Mutating a nanobody against a Bacillota MYG1 family protein

The starting design was a 118-residue nanobody (VHH) modelled against a mostly helical surface of a MYG1 family protein from Bacillota. All structures and binding effects here were computed predictions, not measurements.

Target sequence: MSMQVPKNGFTHGGKFHADDVFSTALLRILRPDFTVTRGFSVPENFDGIVYDIGNGPFDHHAADRAERPNGIPYAAFGLLWKEFGAQLVGENQARLLDENFVQPLDLNDNTGESCLLADAIGGFNPLWDQPQDPDACFARAVDFAQVILENNIEA

Starting nanobody: QVQLVEYGGGSVQAGGYLRLSCVASGSISSFFMVGWYRQAPGKERELVASIVGRDFLNYADSVKGRFTISRDNAKNTVYLQMNSLKPEDTAVYYCAAKYVGRGSGLYWGQGTQVTVSS

Backbone model:
Amino acid sequence: MSMQVPKNGFTHGGKFHADDVFSTALLRILRPDFTVTRGFSVPENFDGIVYDIGNGPFDHHAADRAERPNGIPYAAFGLLWKEFGAQLVGENQARLLDENFVQPLDLNDNTGESCLLADAIGGFNPLWDQPQDPDACFARAVDFAQVILENNIEA
Amino acid sequence: QVQLVEYGGGSVQAGGYLRLSCVASGSISSFFMVGWYRQAPGKERELVASIVGRDFLNYADSVKGRFTISRDNAKNTVYLQMNSLKPEDTAVYYCAAKYVGRGSGLYWGQGTQVTVSS
Repeated sequence: MSMQVPKNGFTHGGKFHADDVFSTALLRILRPDFTVTRGFSVPENFDGIVYDIGNGPFDHHAADRAERPNGIPYAAFGLLWKEFGAQLVGENQARLLDENFVQPLDLNDNTGESCLLADAIGGFNPLWDQPQDPDACFARAVDFAQVILENNIEA
Repeated sequence: QVQLVEYGGGSVQAGGYLRLSCVASGSISSFFMVGWYRQAPGKERELVASIVGRDFLNYADSVKGRFTISRDNAKNTVYLQMNSLKPEDTAVYYCAAKYVGRGSGLYWGQGTQVTVSS
């Protein structure tokens, strides 16, 4: 059974983090014409994939937050990697990338545990004292994250 | 240097079928993404179908159930089987491929015309 990635996605607006940025990068890798809309509530009957918001299968803010057997909680990125990773890289590589790349990002997002990569992504957010387009900042962060994720997939 | 060459375009009546081939001069298994795009006159180039990574497939909504993408790594060839063709499928079809990494790097074929008459 393989879930398809629809062309359109929806995730939260406002300040972005590595979780929603790498989630978007993964979806864009999986579907090259993927586009994302950011907002504060999911439109009724949204025709696409919703992640990191809305209490669906790719949101980790619900009371029953899933965890890996080693206790590391999933964030949206980890849930998407769990769903799609093996189709992209095979079972063994998907497991290794979850352990070495995805879990540190998921842990940071759920707990605040230090993660330099997450800090780097956070640095793309608009500066508090300057007018910046948040969606343009998000797009630049996704471009950066996609390069990193693609390089880790190759390795 | 990678070259992609499309074959199999032509004219067909609505309801018919065509099979496009894209032959690569290098190993097709080295590409992270291979796929087919199309461009009708006056429209933007759009993704029709792709294979990403090992086995992740994409199809445009307008072609789902009618078109099938596949590849044969031994022949360095990507295929697009197009069934139940409609006049709106008329376009130049382009083979495309991308290596993993780097943000740019799509390699394009020269394109092959598909014309579907009613």

Residues were numbered sequentially along each chain, without an antibody scheme. In the binder's CDR2, Phe56 lay against target Gln4, Val5, Leu30, Phe84 and Gln87, and Val52 against target Ile29, Leu30 and Pro32. Binder Arg54 and Asp55 formed main-chain hydrogen bonds with target Leu88 and Gln87. From CDR1, Phe32 touched target Ile29 and Leu88. CDR3 gathered around target Glu150, which made a salt bridge with binder Lys98 and a hydrogen bond with the backbone of binder Gly101. Each design was made from the best one so far, called the template, and compared with it.

The first change was Lys98→Arg/Gly103→Leu, and the predicted hold on the target was tighter. Arg98 kept the salt bridge to target Glu150. Leu103 reached target Gln146 and Val147 on the same helix, where glycine had made no lasting contact. Covering that surface may have helped, although the mutations were not tested separately. Both entered the template.

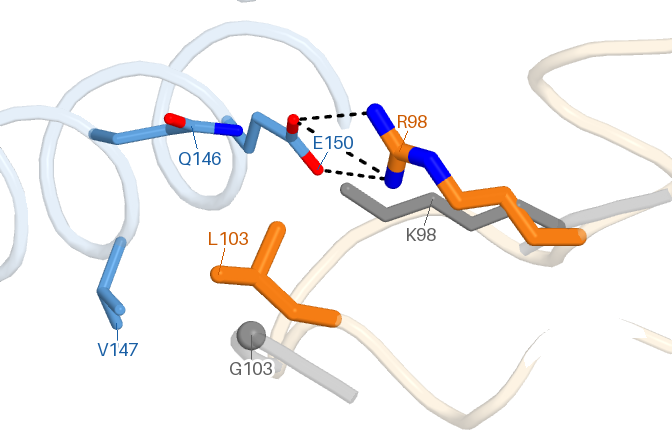
Lys98→Arg/Gly103→Leu, with old side chains in gray, new ones in orange, and target Gln146, Val147 and Glu150 in blue. The close-ups each come from a single predicted structure, whose polar contacts are dashed; the discussion ignores those that don't recur across predictions.

With Val100→Ala, modelled binding improved relative to the template. Alanine still touched target Glu150 and Glu154, while binder Phe32 gained target Glu154 and binder Phe56 gained target Leu88. The smaller side chain may have let the nanobody settle closer. Ala100 was carried forward.

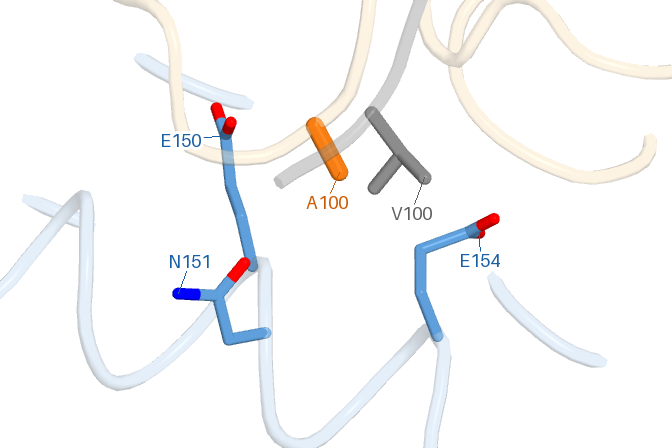
Val100→Ala beside target Glu150, Asn151 and Glu154.

In the Val52→Ser variant, predicted recognition of the target was far poorer. Valine had rested on target Ile29, Pro32 and Leu88, whereas with serine the nanobody could not be placed reliably. A small polar group probably suited this nonpolar patch badly. Val52 stayed.

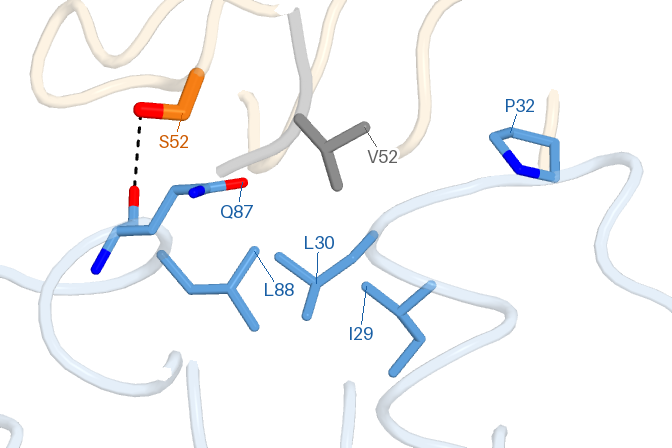
Val52→Ser with target Ile29, Leu30, Pro32 and Leu88.

Computed binding strength for Asn58→Thr was higher than for the template. Like asparagine, threonine hydrogen-bonded to the backbone of target Leu30 and leaned on target Arg31. Nearby, target Pro32 exchanged its contact with binder Val52 for one with binder Ser50. The compact, branched side chain may have fitted better, but the contacts did not clearly explain the gain. Thr58 joined the template.

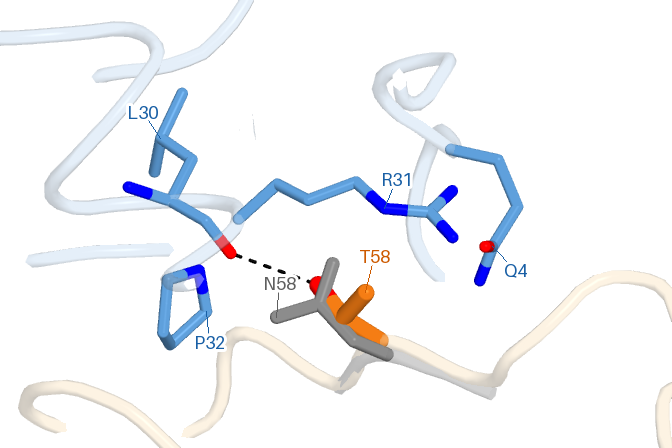
Asn58→Thr near target Gln4, Leu30, Arg31 and Pro32.

The next change, Val52→Pro, left the predicted hold far looser. Valine had touched target Ile29 and Leu88, and the variant gave no trustworthy arrangement of the complex. Although nonpolar, proline restricts the backbone and lacks an amide hydrogen, so it may have distorted CDR2. It was not kept.

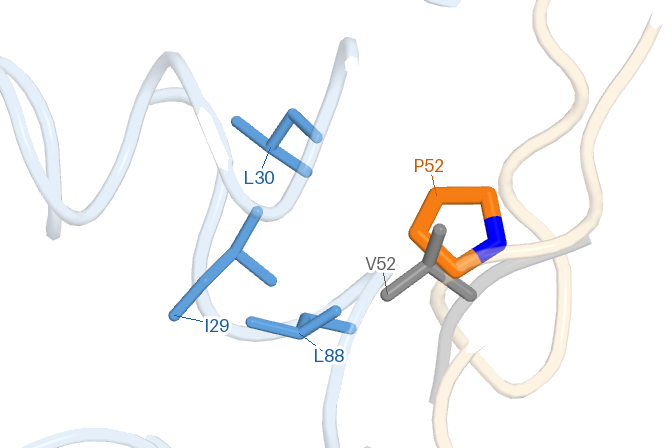
Val52→Pro beside target Ile29, Leu30 and Leu88.

For Phe32→Leu/Phe56→Met, modelled binding deteriorated sharply. Phe32 had spanned target Ile29, Glu150, Ile153 and Glu154, of which leucine retained only Glu150. Met56 kept target Val5, Leu30 and Gln87 but gave up Met3, Phe84 and Leu88. A hydrogen bond from the backbone of binder Asp55 to target Gln87 also disappeared. Losing the broad rings probably thinned the packing, though neither mutation could be blamed alone. Both phenylalanines stayed.

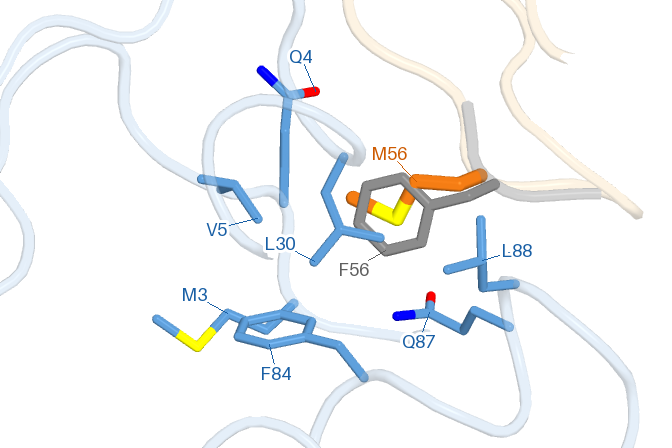
Phe56→Met among target Met3, Val5, Leu30, Phe84, Gln87 and Leu88.

In the Phe56→Leu variant, predicted recognition was poorer. Of the largely hydrophobic target pocket formed by Met3, Val5, Leu30, Phe84, Gln87 and Leu88, leucine reached only Leu30. This single mutation suggested that the site needed the reach and flat face of the ring as well as nonpolar character. The template was unchanged.

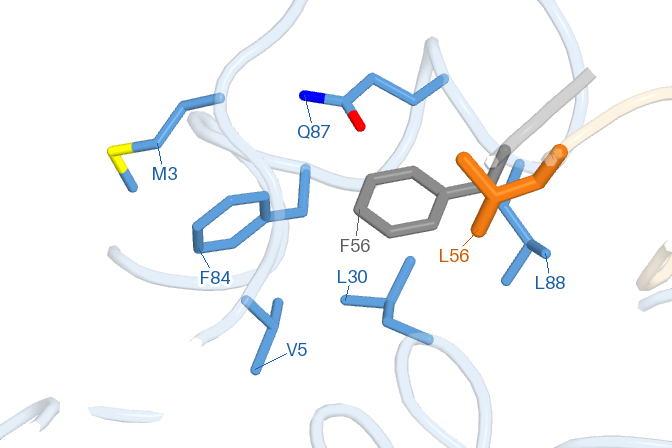
Phe56→Leu with target Met3, Val5, Leu30, Phe84, Gln87 and Leu88.

Expected binding strength for Thr58→Ile/Ala100→Gly was far lower than for the template. Isoleucine touched target Leu30 and Arg31 but had no hydroxyl to bond with the Leu30 backbone. Glycine only grazed target Glu150 and Glu154, where alanine's methyl group had rested. Either loss could have mattered, and the pair was dropped.

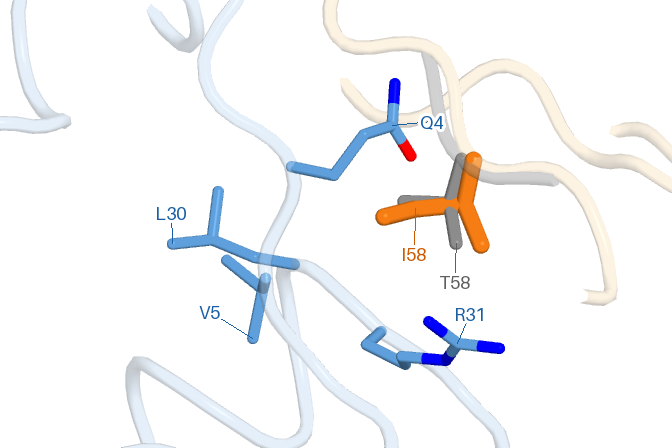
Thr58→Ile near target Gln4, Val5, Leu30 and Arg31.

The change Met33→Leu/Leu106→Asp made the computed hold much looser. Leu33 sat against target Pro32, which methionine had only brushed, while binder Ser50 lost that contact and binder Asp55 lost a hydrogen bond to target Gln87. Position 106 had no consistent target contact before or after. Crowding near Pro32 or an added negative charge in CDR3 might have contributed, but the contacts left the cause open. Neither mutation was kept.

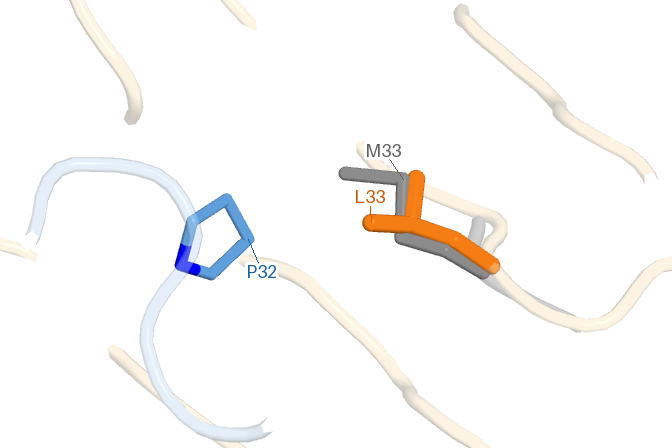
Met33→Leu beside target Pro32.

With Ser50→Gly, predicted binding persisted about unchanged. Serine's contact with target Pro32 vanished, and target Arg31 traded its packing against binder Thr58 for a salt bridge with binder Asp61. These shifts may have offset each other, or the serine may have contributed little. The template retained Ser50.

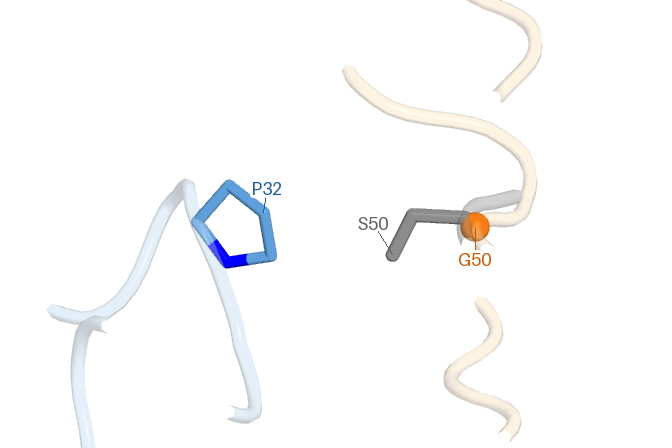
Ser50→Gly next to target Pro32.

In the Leu103→Tyr variant, modelled recognition was poorer. Leucine had lain along target Asp143, Gln146 and Val147, but tyrosine found no stable contact, and binder Ala100 came away from target Glu150. The larger, rigid ring apparently fitted this helix face less well. Leu103 stayed.

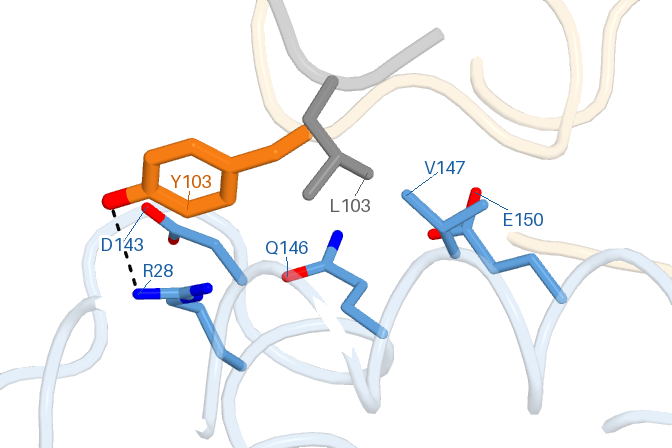
Leu103→Tyr with target Arg28, Asp143, Gln146, Val147 and Glu150.

Predicted binding strength for Tyr99→Arg seemed level with the template. Both side chains only skimmed target Glu150, and arginine formed no salt bridge. A positive charge that was merely near the acidic helix appeared to offer little, and Tyr99 remained.

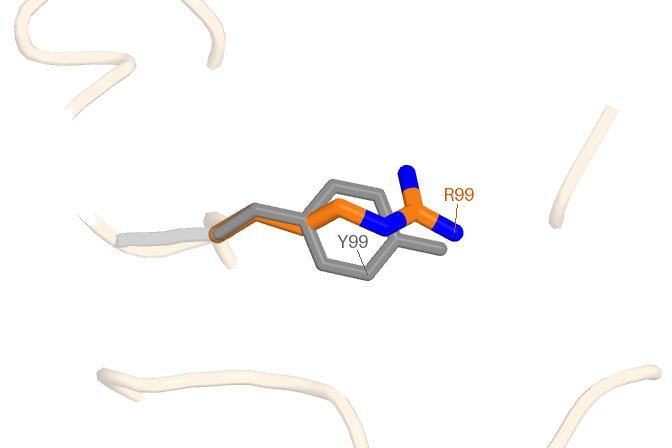
Tyr99→Arg, with no target residue close enough to be drawn.

After the change Thr58→Tyr, the modelled hold was far looser. Tyrosine touched and hydrogen-bonded to target Arg31, but the bond to the target Leu30 backbone was gone. Binder Leu47 and Ser50 lost target Asp33 and Pro32, respectively, and binder Asp55 lost a hydrogen bond to target Gln87. The bulky ring may have pushed this part of the interface apart. Thr58 was retained.

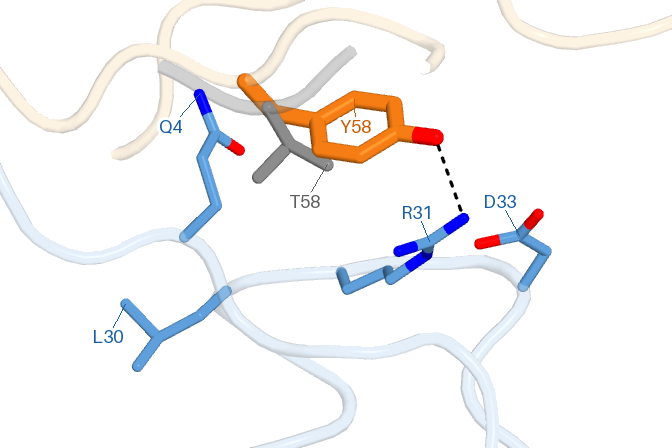
Thr58→Tyr near target Gln4, Leu30, Arg31 and Asp33.

For Arg98→Glu, computed binding deteriorated greatly. Arginine had paired with target Glu150, and with glutamate no dependable binding position emerged. Reversing the charge probably replaced an attraction with a repulsion. The mutation was discarded.

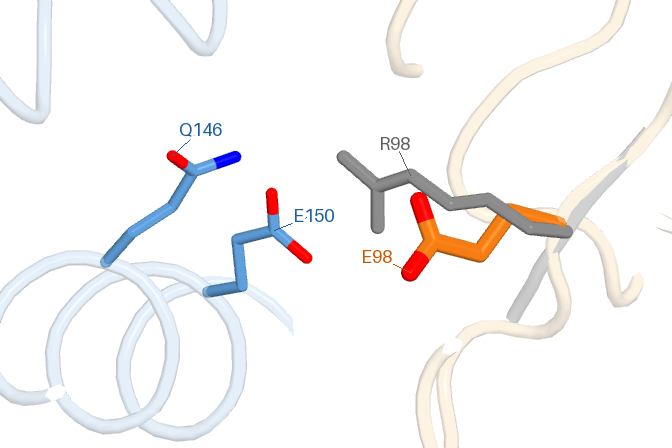
Arg98→Glu laid onto the earlier design's pose, with target Gln146 and Glu150.

In the Phe56→Trp variant, predicted recognition was poorer. Tryptophan kept target Val5, Leu30, Phe84 and Gln87 and added a hydrogen bond to the Leu30 backbone, but lost Met3 and Leu88. Its binder neighbour Asp55 also lost its backbone hydrogen bonding to target Gln87. The larger ring may have displaced the loop, costing more than the new bond returned. Phe56 stayed.

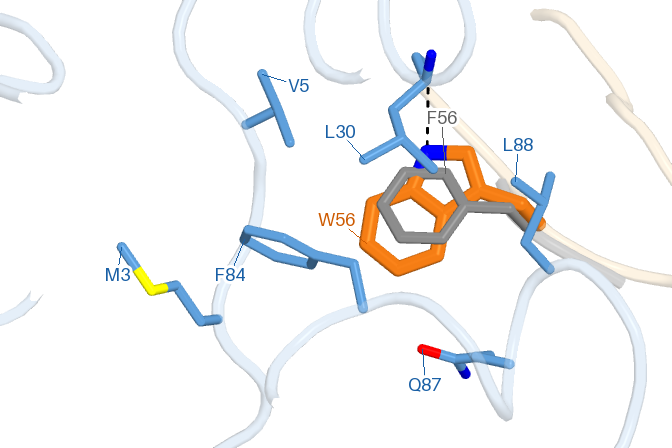
Phe56→Trp among target Met3, Val5, Leu30, Phe84, Gln87 and Leu88.

Modelled binding strength for Ala100→Leu was lower than for the template. Leucine kept target Glu150 and Glu154 and added Ile153, while binder Phe32 lost target Ile153 and Glu154 and picked up Leu88. Leucine seemed to compete with the ring for the same stretch of helix, and it was not adopted.

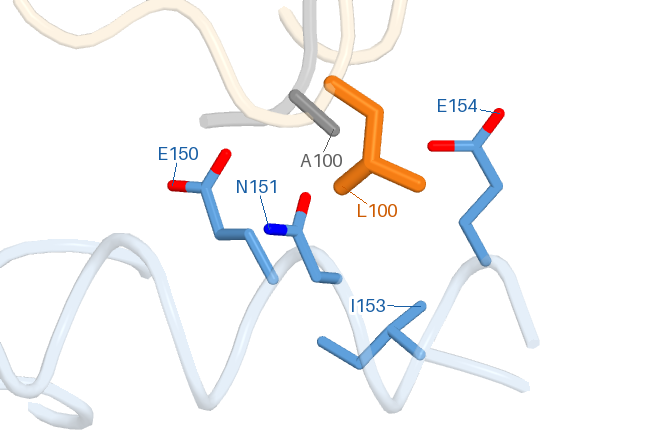
Ala100→Leu beside target Glu150, Asn151, Ile153 and Glu154.

The change Arg54→Tyr loosened the predicted hold. The main-chain bond with target Leu88 and the contact with target Val89 survived, but the contact with target Gly90 was lost, as was a hydrogen bond from binder Asp55 to target Gln87. Flexible arginine may have followed the end of this helix better than a ring could. Arg54 remained.

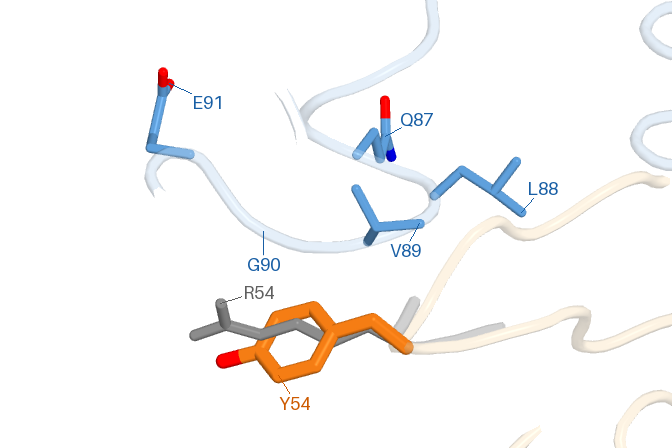
Arg54→Tyr with target Gln87, Leu88, Val89, Gly90 and Glu91.

With Ala100→Arg, expected binding deteriorated steeply. Arginine touched target Glu154 but left Glu150, forming a salt bridge with neither. The backbone hydrogen bond of binder Gly101 moved from target Glu150 to Glu154, and binder Leu103 lost target Asp143. Bulk probably shifted CDR3 despite the complementary charge, consistent with alanine also outperforming valine and leucine. The template was kept.

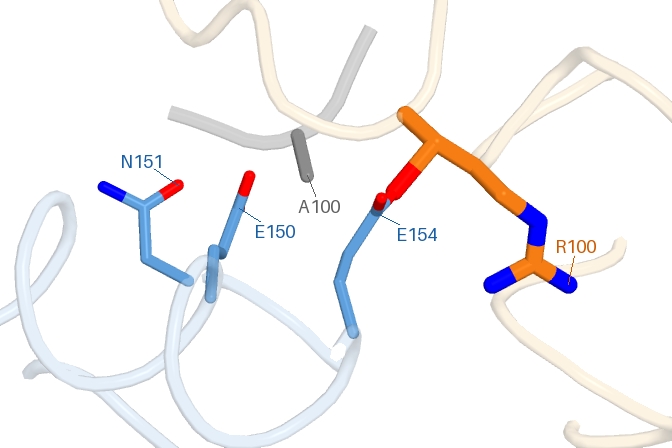
Ala100→Arg beside target Glu150, Asn151 and Glu154.

The best design overall carried Asn58→Thr/Lys98→Arg/Val100→Ala/Gly103→Leu. It was predicted to bind far better than the starting nanobody, and its interface was modelled with confidence.

Final nanobody: QVQLVEYGGGSVQAGGYLRLSCVASGSISSFFMVGWYRQAPGKERELVASIVGRDFLTYADSVKGRFTISRDNAKNTVYLQMNSLKPEDTAVYYCAARYAGRLSGLYWGQGTQVTVSS

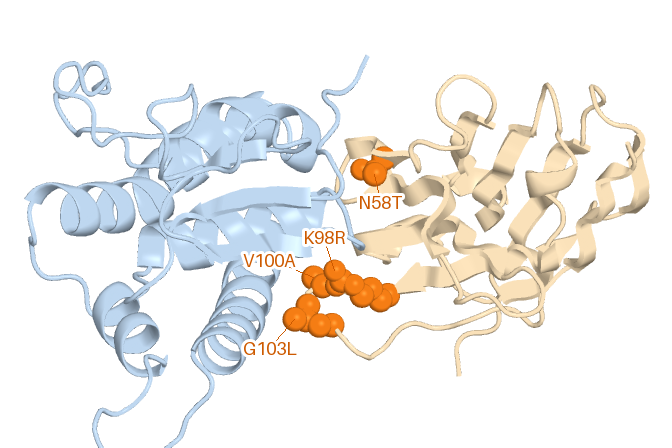
The whole final complex, with the target in pale blue, the binder in pale orange and side chains that differ from the start as orange spheres.

On the target's nonpolar surface around Ile29, Leu30, Phe84 and Leu88, the predictions favored closely fitted hydrophobic side chains: valine at binder position 52 and phenylalanine at 56, where both leucine and tryptophan fell short. Beside them, they favored threonine at 58, bonded to the target Leu30 backbone, and arginine over tyrosine at 54, with the CDR2 main chain paired to target Gln87 and Leu88. Binder Phe32 linked this surface to the acidic helix, although its contribution was never isolated.

Along that helix, the predictions favored a positive residue at binder position 98 to meet target Glu150, a small alanine at 100, and leucine at 103 against target Asp143, Gln146 and Val147. Binder positions 50 and 99 tolerated the mutations tried. The choices to avoid, by these predictions, were serine or proline at 52, a negative charge at 98, tyrosine at 58 or 103, and added bulk at 100, where a larger side chain could cost its neighbours their contacts.